# Mutating a nanobody against a DUF86 protein

The target is a DUF86 domain-containing protein from Cyanobacteriota.

Target sequence: MKEDRVYLIHIRDCLKRIQSYTTGGKTAFEEQTIIQDAVLRNLEVMCESIKKLPPKWKASEPEILWDKIAGFRNRLAHEYLGIDLEVVWDVVENYLPPLERAIEAIAERFWDSPSN

Starting nanobody, numbered sequentially rather than by an antibody scheme: ELQLVESGGGLVQAGGSLTVSCAASGFTFSDYEMGWSRQAPGKERELVAYIERDGSTTYEDTVKGRFTISRDNAKNTLYLQMNSLKPEDTAMYYCARAAGRYKLILYWGQGTQVTVSG

In silico complex, binder last:
């Protein structure tokens, strides 16, 4: 059985990449398909890793809408449903910063639990 | 200024046919992949048909065999021929410029209403 810490590492890495890809702002995101695909790929991978987090860890951060993240992941998996760019940008701008703080709080609570 | 203007919607009987069209301006139409999305009341918008630059088409399963997407690059116009219409096809139909693996939708017009009575 793998350490559940690996999913925190994957989520952090995805958040860093998305932030890097979006430094040019919404205009660059709208204009460049390469940036769009890279952001959406990392969102998909991140949501897969979030799905695998222990329920107890997610319950420790109740202000995060974990069920909405699961719904968004399902939308990303359906190639022919399409996704509005405005929805994706809203996620990047408004939902990822609180999620990053929650992931760091989860890491502080559970990462080194046995060693303390 | 980029614009997509849909037209040709209306009321049609179940089993009937309708063609909707989309006039595109403000970009080089022939350089982009295009699609039709629809949104029924209380539902999320869904892409139902997609056409690539090389003419390759993809259809959502429930419309496959009934709907045909086509484009006229000389007229900057996208078409959706809808046959064997069902009440479930009732929706606002949007012309969309879509791109990439995830069919990310950046631009669409105000839509054209298709209502199928049955």
């Amino acid at each position: 059985m793998k350490e559940d810490r690996v999913y925190l590492i994957h989520i952090r890495d995805c958040l860093k990449r998305i932030q890097s890809y979006t430094t040019g702002g919404k205009t660059a995101f709208e204009e460049q398909t390469i940036i769009q695909d890279a952001v959406l790929r990392n969102l998909e991978v991140m949501c897969e890793s979030i799905k695998k987090l222990p329920p107890k860890w997610k319950a420790s951060e109740p202000e995060i809408l974990w069920d909405k993240i699961a719904g968004f992941r399902n939308r990303l998996a359906h190639e022919y449903l399409g996704i509005d760019l405005e929805v994706v940008w809203d996620v990047v701008e408004n939902y990822l910063p609180p999620l990053e703080r929650a992931i760091e709080a989860i890491a502080e609570r559970f990462w080194d639990s046995p060693s303390n | 200024e980029l614009q997509l203007v849909e037209s040709g919607g209306g009321l049609v009987q179940a089993g009937g046919s309708l063609t909707v069209s989309c006039a595109a301006s403000g970009f080089t139409f022939s350089d982009y992949e295009m699609g039709w999305s629809r949104q029924a009341p209380g539902k999320e918008r869904e892409l139902v048909a997609y056409i690539e630059r090389d003419g390759s088409t993809t259809y959502e399963d429930t419309v496959k065999g009934r709907f045909t997407i086509s484009r006229d690059n000389a007229k900057n116009t996208l078409y959706l021929q809808m046959n064997s219409l069902k009440p479930e096809d009732t929706a606002m139909y949007y012309c969309a410029r879509a791109a990439g693996r995830y069919k990310l939708i950046l631009y669409w017009g105000q839509g054209t209403q298709v209502t199928v009575s049955g």

The structures and binding effects described here are model predictions, and experiments might show something different.

## Step 1: L104V

L104V shortens a leucine in the nanobody's CDR3 loop, and predicted binding is essentially unchanged. The leucine sits against a largely hydrophobic patch formed by the target's F29, Q36, L40, I83 and L85. Valine still reaches Q36, L40 and L85 but lets go of F29 and I83. In the framework, binder E44 loses its salt bridge to target R75, and binder W108 comes away from target D84.

A smaller aliphatic side chain seems to fill the patch adequately, though the contacts do not explain why these losses cost so little. The starting sequence remains the working design.

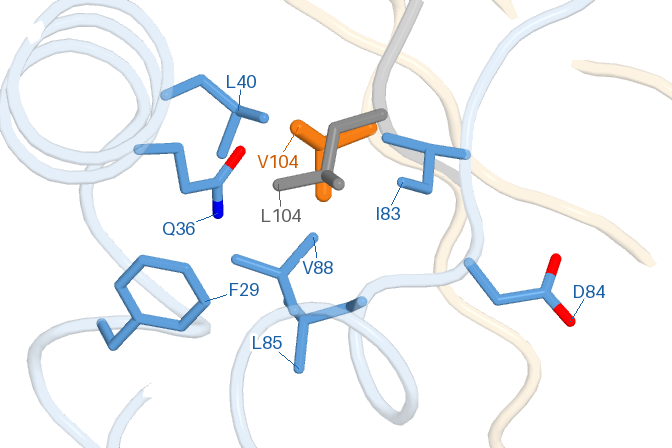
L104V, with the old side chain in gray, the new one in orange, and target residues including F29, Q36, L40, I83 and L85 in blue. These views use one predicted model apiece and draw its polar contacts as dashes; the description keeps to bonds found in a majority of the models.

## Step 2: G100E

G100E puts a glutamate in place of a CDR3 glycine and is predicted to be strongly deleterious. The glycine only grazes the target's T33 and D37, and the mutant has no reliably modelled position on the target. An acid beside D37 could be repelled, but a side chain of any kind might also crowd the helix or disturb the loop's shape. The glycine stays.

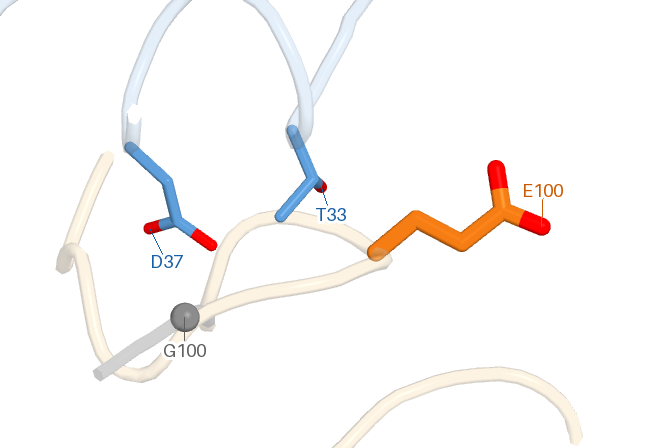
G100E overlaid on the working design's pose, beside target T33 and D37.

## Step 3: L104W

With L104W in CDR3, the nanobody is predicted to bind far worse. Leucine fits among target F29, Q36, L40, I83 and L85, whereas the tryptophan variant yields no trustworthy complex. Both side chains are hydrophobic, so the likely problem is shape: a site that accepts the smaller valine may have no room for a rigid double ring.

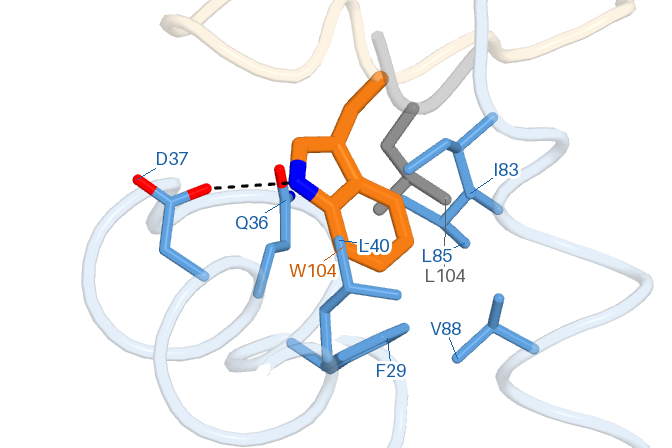
L104W among target residues including F29, Q36, L40, I83 and L85.

## Step 4: K103Q

K103Q exchanges a CDR3 lysine for a neutral amide, and the predicted effect is strongly negative. The lysine makes only glancing contact with target E79, G82 and I83, yet the glutamine variant cannot be placed with confidence. These contacts do not explain so large a drop. Longer-range attraction between lysine and the acidic target surface is one possibility, and K103 is retained.

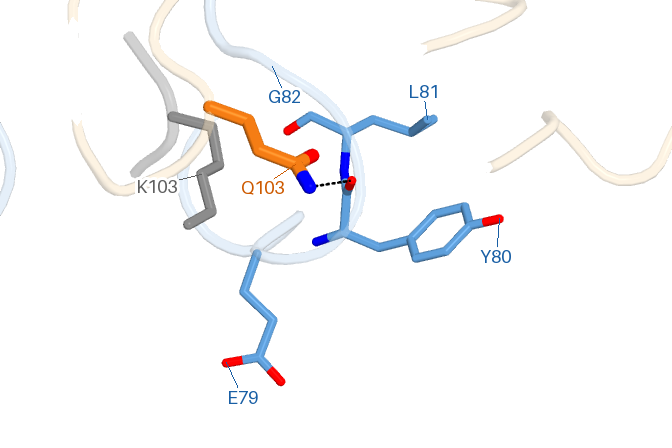
K103Q next to target E79, Y80, L81 and G82.

## Step 5: Y102Q

Replacing the CDR3 tyrosine through Y102Q sharply reduces predicted binding. The tyrosine lies against L40, R41 and E44 on a target helix and forms a hydrogen bond with that glutamate. With glutamine, no dependable binding mode emerges. An amide can also form hydrogen bonds, but it probably lacks the reach and the broad, flat surface that tyrosine brings to this helix.

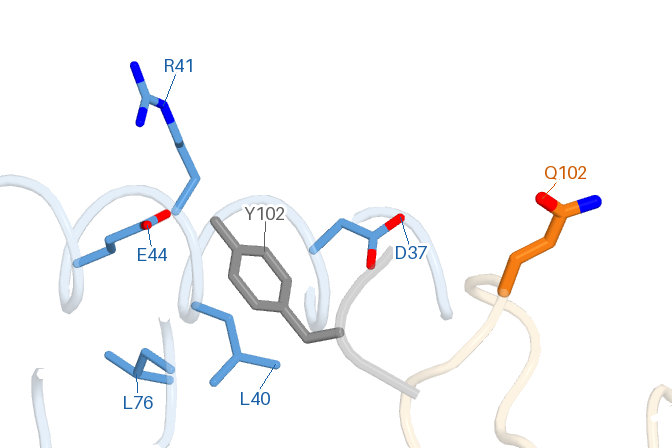
Y102Q superimposed on the working design's pose, with target D37, L40, R41, E44 and L76.

## Step 6: L104F

L104F introduces a single aromatic ring into CDR3, and the variant ranks far lower. Its placement is too uncertain to say what becomes of leucine's contacts with the target patch around L40, I83 and L85. Alongside the valine and tryptophan results, this suggests a site suited to compact aliphatic groups, where even phenylalanine is too broad or too rigid.

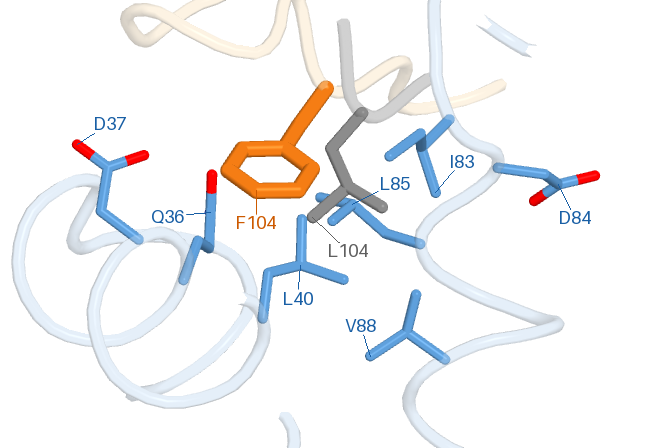
L104F with nearby target residues including Q36, L40, I83, L85 and V88.

## Step 7: L106F

L106F makes the same substitution two positions along CDR3 and is predicted to be neutral. Phenylalanine rests on target E30 and L85 just as leucine does, while binder W108 loses contact with target D84. This position appears roomier than 104, but the ring finds no new partner and has no charge to complement E30. The working design keeps its leucine.

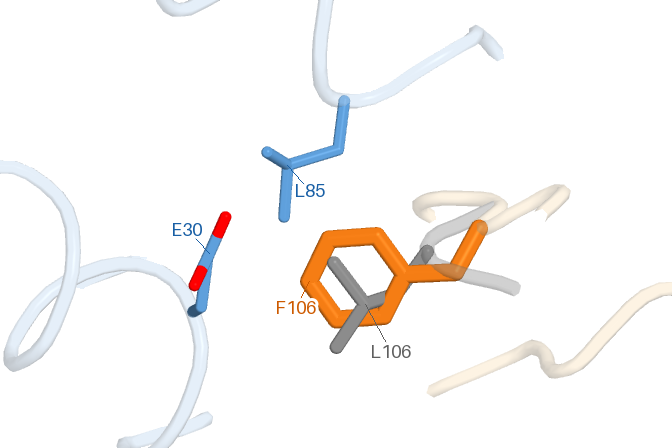
L106F beside target E30 and L85.

## Step 8: L106N

When L106N places a small polar side chain at this CDR3 position, predicted binding is reduced. Asparagine holds on to target L85 but no longer reaches E30. Binder L104 also loses target F29, and the salt bridge from binder E44 to target R75 disappears.

The framework picks up other contacts: binder T58 forms a hydrogen bond with the backbone of target Y80, and binder T58 and E60 both meet target L81. These apparently do not compensate, which suggests that position 106 needs enough length to span both L85 and E30.

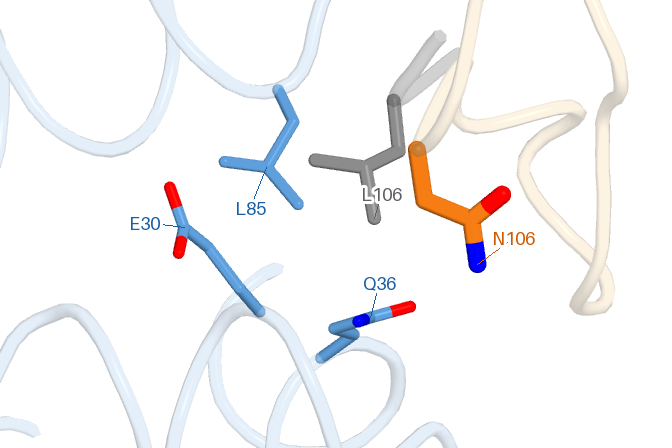
L106N with target E30, Q36 and L85.

## Step 9: G100Y

G100Y gives the CDR3 glycine position an aromatic side chain, with a strongly negative predicted effect. Where glycine brushes past target T33 and D37, tyrosine leaves the complex without a credible arrangement. Because tyrosine is uncharged, repulsion from D37 cannot account for both this result and that of G100E. Limited space or a need for glycine's flexibility would fit both.

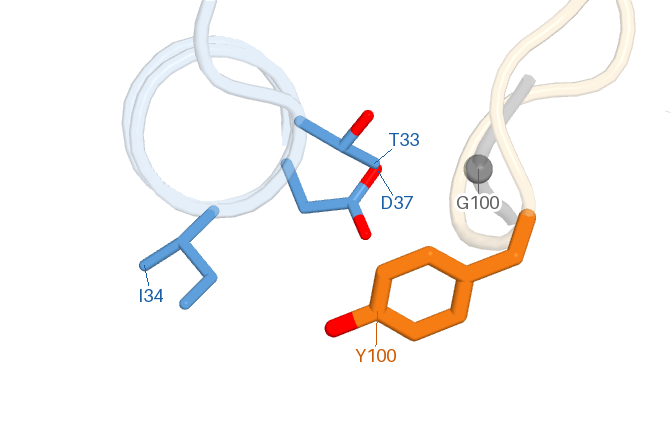
G100Y laid over the working design's pose, near target T33, I34 and D37.

## Step 10: G100A

G100A adds a methyl group at the same position, and the nanobody is predicted to bind much worse. Even this small addition beside target T33 and D37 leaves the binding mode unresolved. Glycine can adopt backbone angles that are costly for other residues, so it may let CDR3 turn close to the helix. A residue with very little direct contact can still be hard to replace.

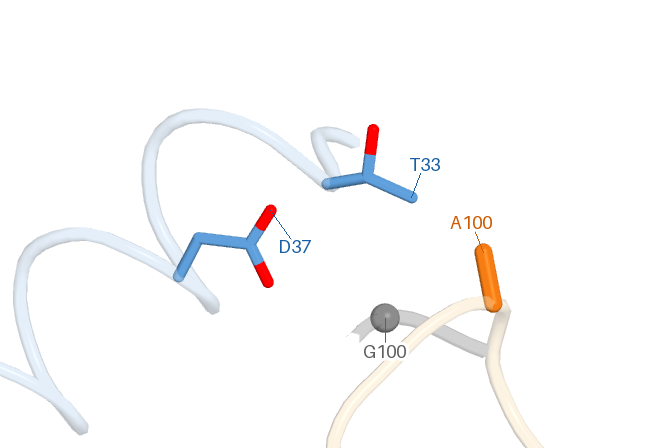
G100A alongside target T33 and D37.

## Step 11: L106W

The CDR3 mutation L106W is predicted to be highly deleterious. Leucine spans target E30 and L85, but there is no reliable structure from which to read tryptophan's contacts. Since phenylalanine is tolerated here, aromatic character alone is unlikely to be the problem. The wider indole ring probably exceeds the available space.

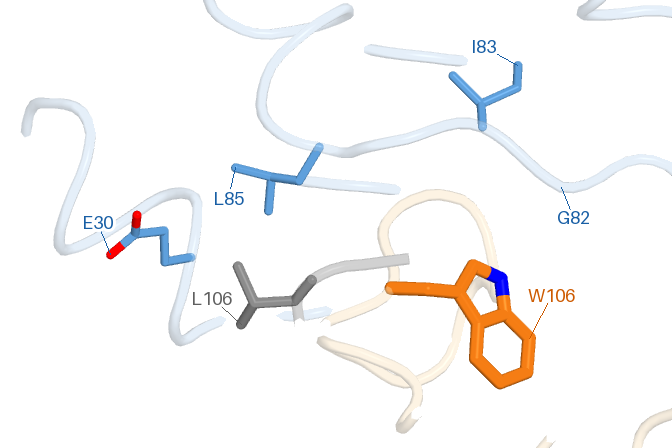
L106W mapped onto the working design's pose, with target E30, G82, I83 and L85.

## Step 12: Y102R

Y102R swaps the CDR3 tyrosine for arginine, and predicted binding is greatly reduced. In principle, arginine could turn tyrosine's hydrogen bond to target E44 into a salt bridge, but the variant finds no convincing fit. As with glutamine, a potential partner for that glutamate seems insufficient without the ring that lies against target L40 and R41.

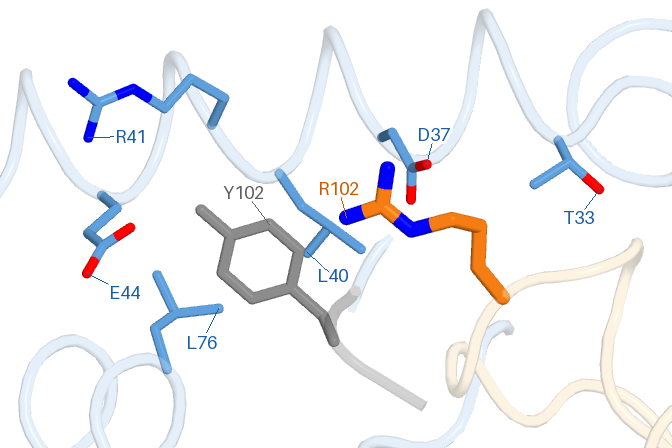
Y102R overlaid on the working design's pose, near target residues including D37, L40, R41 and E44.

## Step 13: A99F

A99F enlarges a CDR3 alanine to phenylalanine, and the variant ranks much lower. Alanine only skims target T33, and the mutant's position on the target is uncertain. The ring may collide with the helix or displace the loop, although a single substitution cannot distinguish these explanations. The working design is still the starting sequence.

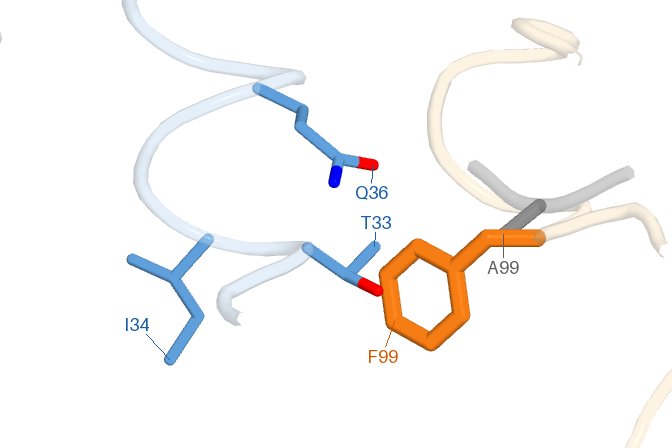
A99F superimposed on the working design's pose, beside target T33, I34 and Q36.

## Step 14: I105V

I105V trims one carbon from a CDR3 isoleucine, and predicted binding is improved. Both residues form hydrogen bonds from their backbone to the backbone of target I83 and L85. Valine gives up isoleucine's contact with target G82, and binder W108 loses its contact with target D84.

Lost contacts do not by themselves explain a gain. One reading is that valine keeps the beta branching that favors an extended backbone, while its smaller size lets the two chains pair more comfortably. I105V enters the working design.

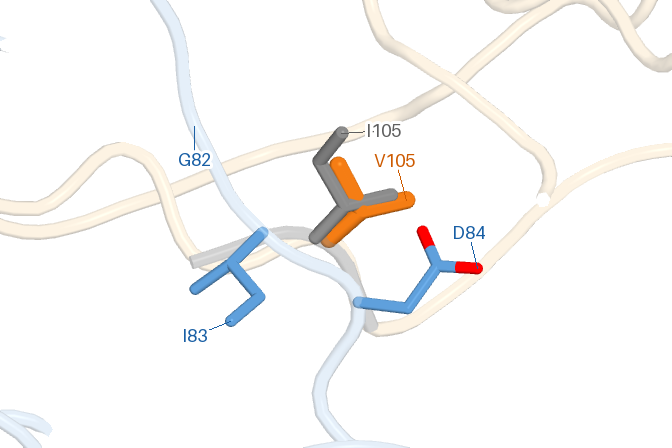
I105V next to target G82, I83 and D84.

## Step 15: Y102R

Y102R, now made in the CDR3 loop carrying V105, has a strongly negative predicted effect. In this working design, tyrosine rests on target L40 and R41 and keeps its hydrogen bond to target E44. Arginine again produces no well-defined complex, so the change at 105 does not appear to relax the need for tyrosine.

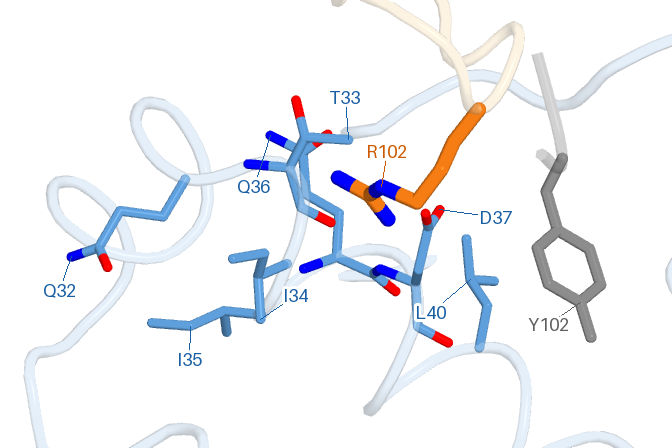
Y102R laid over the working design's pose, with target residues including T33, Q36, D37 and L40.

## Step 16: L106R

L106R brings a positive charge to CDR3 and is predicted to be beneficial. Arginine preserves leucine's packing against target E30 and L85 and adds a salt bridge to E30. Nearby, binder Y107 gains contact with target D84, while binder L104 loses contact with target L40.

Arginine plausibly suits both halves of this site, with a hydrocarbon stem for L85 and a charged tip for E30. It also has the reach that asparagine lacks and more flexibility than tryptophan. The working design becomes I105V+L106R.

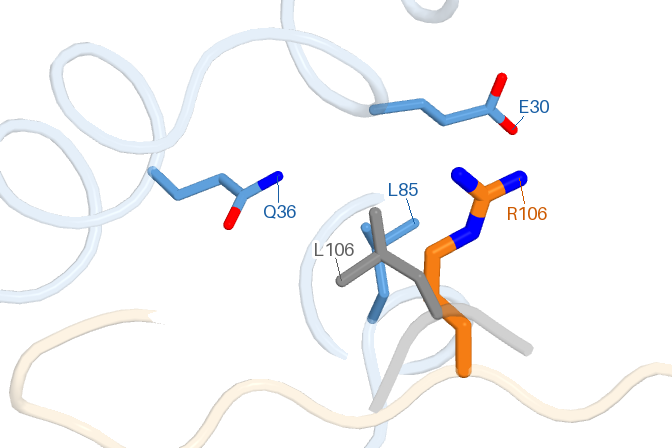
L106R alongside target E30, Q36 and L85.

## Step 17: V105Y

With V105Y in CDR3, the nanobody is predicted to bind worse. The backbone hydrogen bonds to target I83 and L85 survive, but tyrosine leans on target G82, whereas valine in the current working design touches D84. Binder L104 regains target L40, and binder E44 loses its salt bridge to target R75.

Isoleucine and tyrosine both reach G82 and both rank below valine, which suggests that extra bulk here nudges the interface into a less favorable alignment. Valine stays.

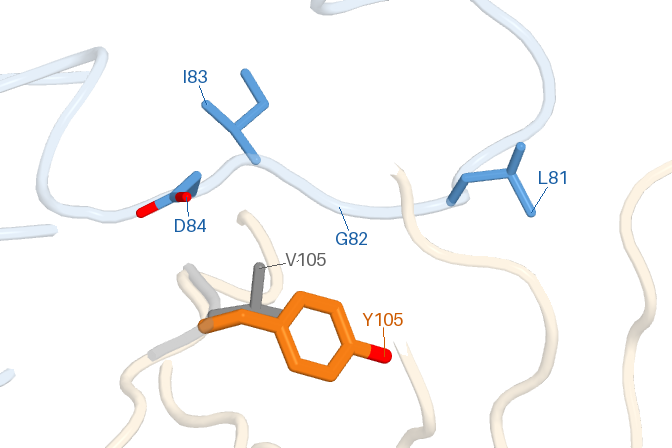
V105Y beside target L81, G82, I83 and D84.

## Step 18: L104F

Adding L104F to the CDR3 of I105V+L106R greatly reduces predicted binding. Leucine now contacts target F29, Q36, I83, L85 and V88, and the phenylalanine variant once more cannot be positioned reliably. Although leucine's neighbors have shifted a little since the start, the patch still seems too confined for an aromatic ring.

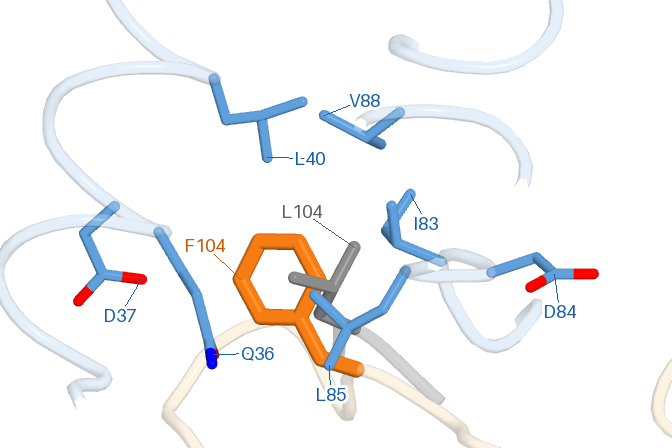
L104F among target residues including Q36, L40, I83, L85 and V88.

## Step 19: Y102L

Y102L replaces the CDR3 tyrosine with an aliphatic side chain, and the variant ranks far lower. Tyrosine's packing against target L40, R41 and E44 and its hydrogen bond to that glutamate give way to an uncertain binding mode. Leucine offers hydrophobic surface, while glutamine and arginine offer polar groups, yet none substitutes for tyrosine. The site probably favors its combination of a flat ring and a hydrogen-bonding tip.

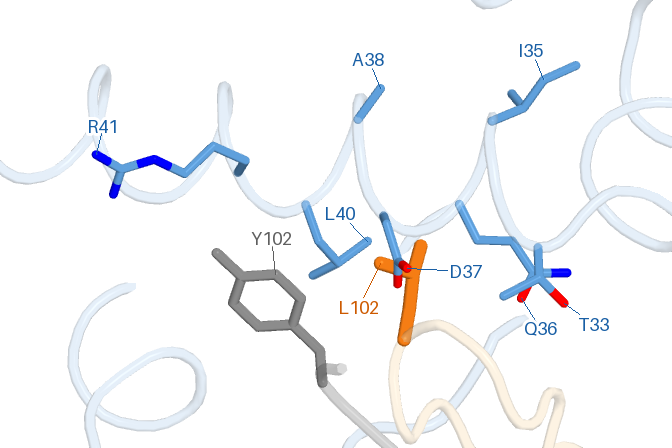
Y102L mapped onto the working design's pose, near target residues including Q36, D37, L40 and R41.

## The resulting design

The best design is I105V+L106R, which ranks far higher than the starting nanobody and has a confidently predicted interface.

Final sequence: ELQLVESGGGLVQAGGSLTVSCAASGFTFSDYEMGWSRQAPGKERELVAYIERDGSTTYEDTVKGRFTISRDNAKNTLYLQMNSLKPEDTAMYYCARAAGRYKLVRYWGQGTQVTVSG

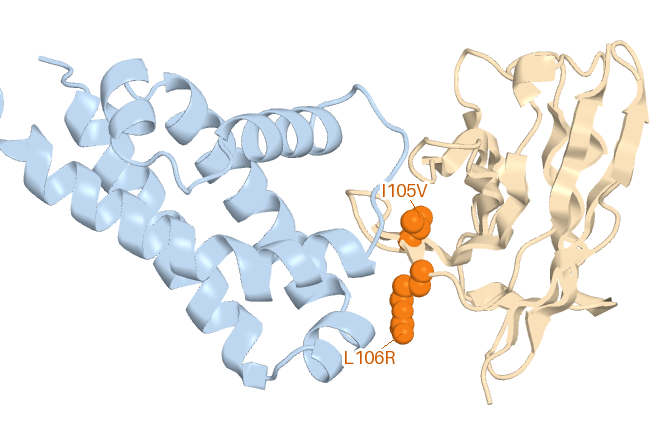
The whole final complex, with the target in pale blue, the nanobody in pale orange, and the side chains changed by I105V+L106R as orange spheres.

## What this target wants from a binder

The predictions favor an interface carried by CDR3, with its backbone paired against the target's I83 to L85 segment. In the final model, binder K103 forms a backbone hydrogen bond with target I83, and binder V105 does so with I83 and L85. Small, beta-branched valine is preferred at 105 over isoleucine or tyrosine.

Around that pairing, the side chains have distinct jobs. Binder position 102 favors tyrosine, which lies along target L40, R41 and E44 and forms a hydrogen bond with the glutamate. Position 104 favors a compact aliphatic residue for the target patch around F29, Q36, I83, L85 and V88: leucine serves, and valine is comparable in the starting design. Position 106 favors arginine, which covers target L85 while pairing with the charge on E30.

Other modelled contacts surround this core, though no mutation tests them directly. In CDR3, binder R101 makes a backbone hydrogen bond to target D37, and binder Y107 rests on target D84. In the framework, binder E44 and R45 form salt bridges with target R75 and D84 respectively, while binder L47 and E60 touch target L81.

The predictions argue against aromatic rings at binder position 104, asparagine or tryptophan at 106, and giving up the tyrosine at 102. They also favor keeping A99 small, G100 as glycine and K103 as lysine. These binder residues hardly touch the target in the starting model, yet every substitution tried at them sharply reduces predicted binding.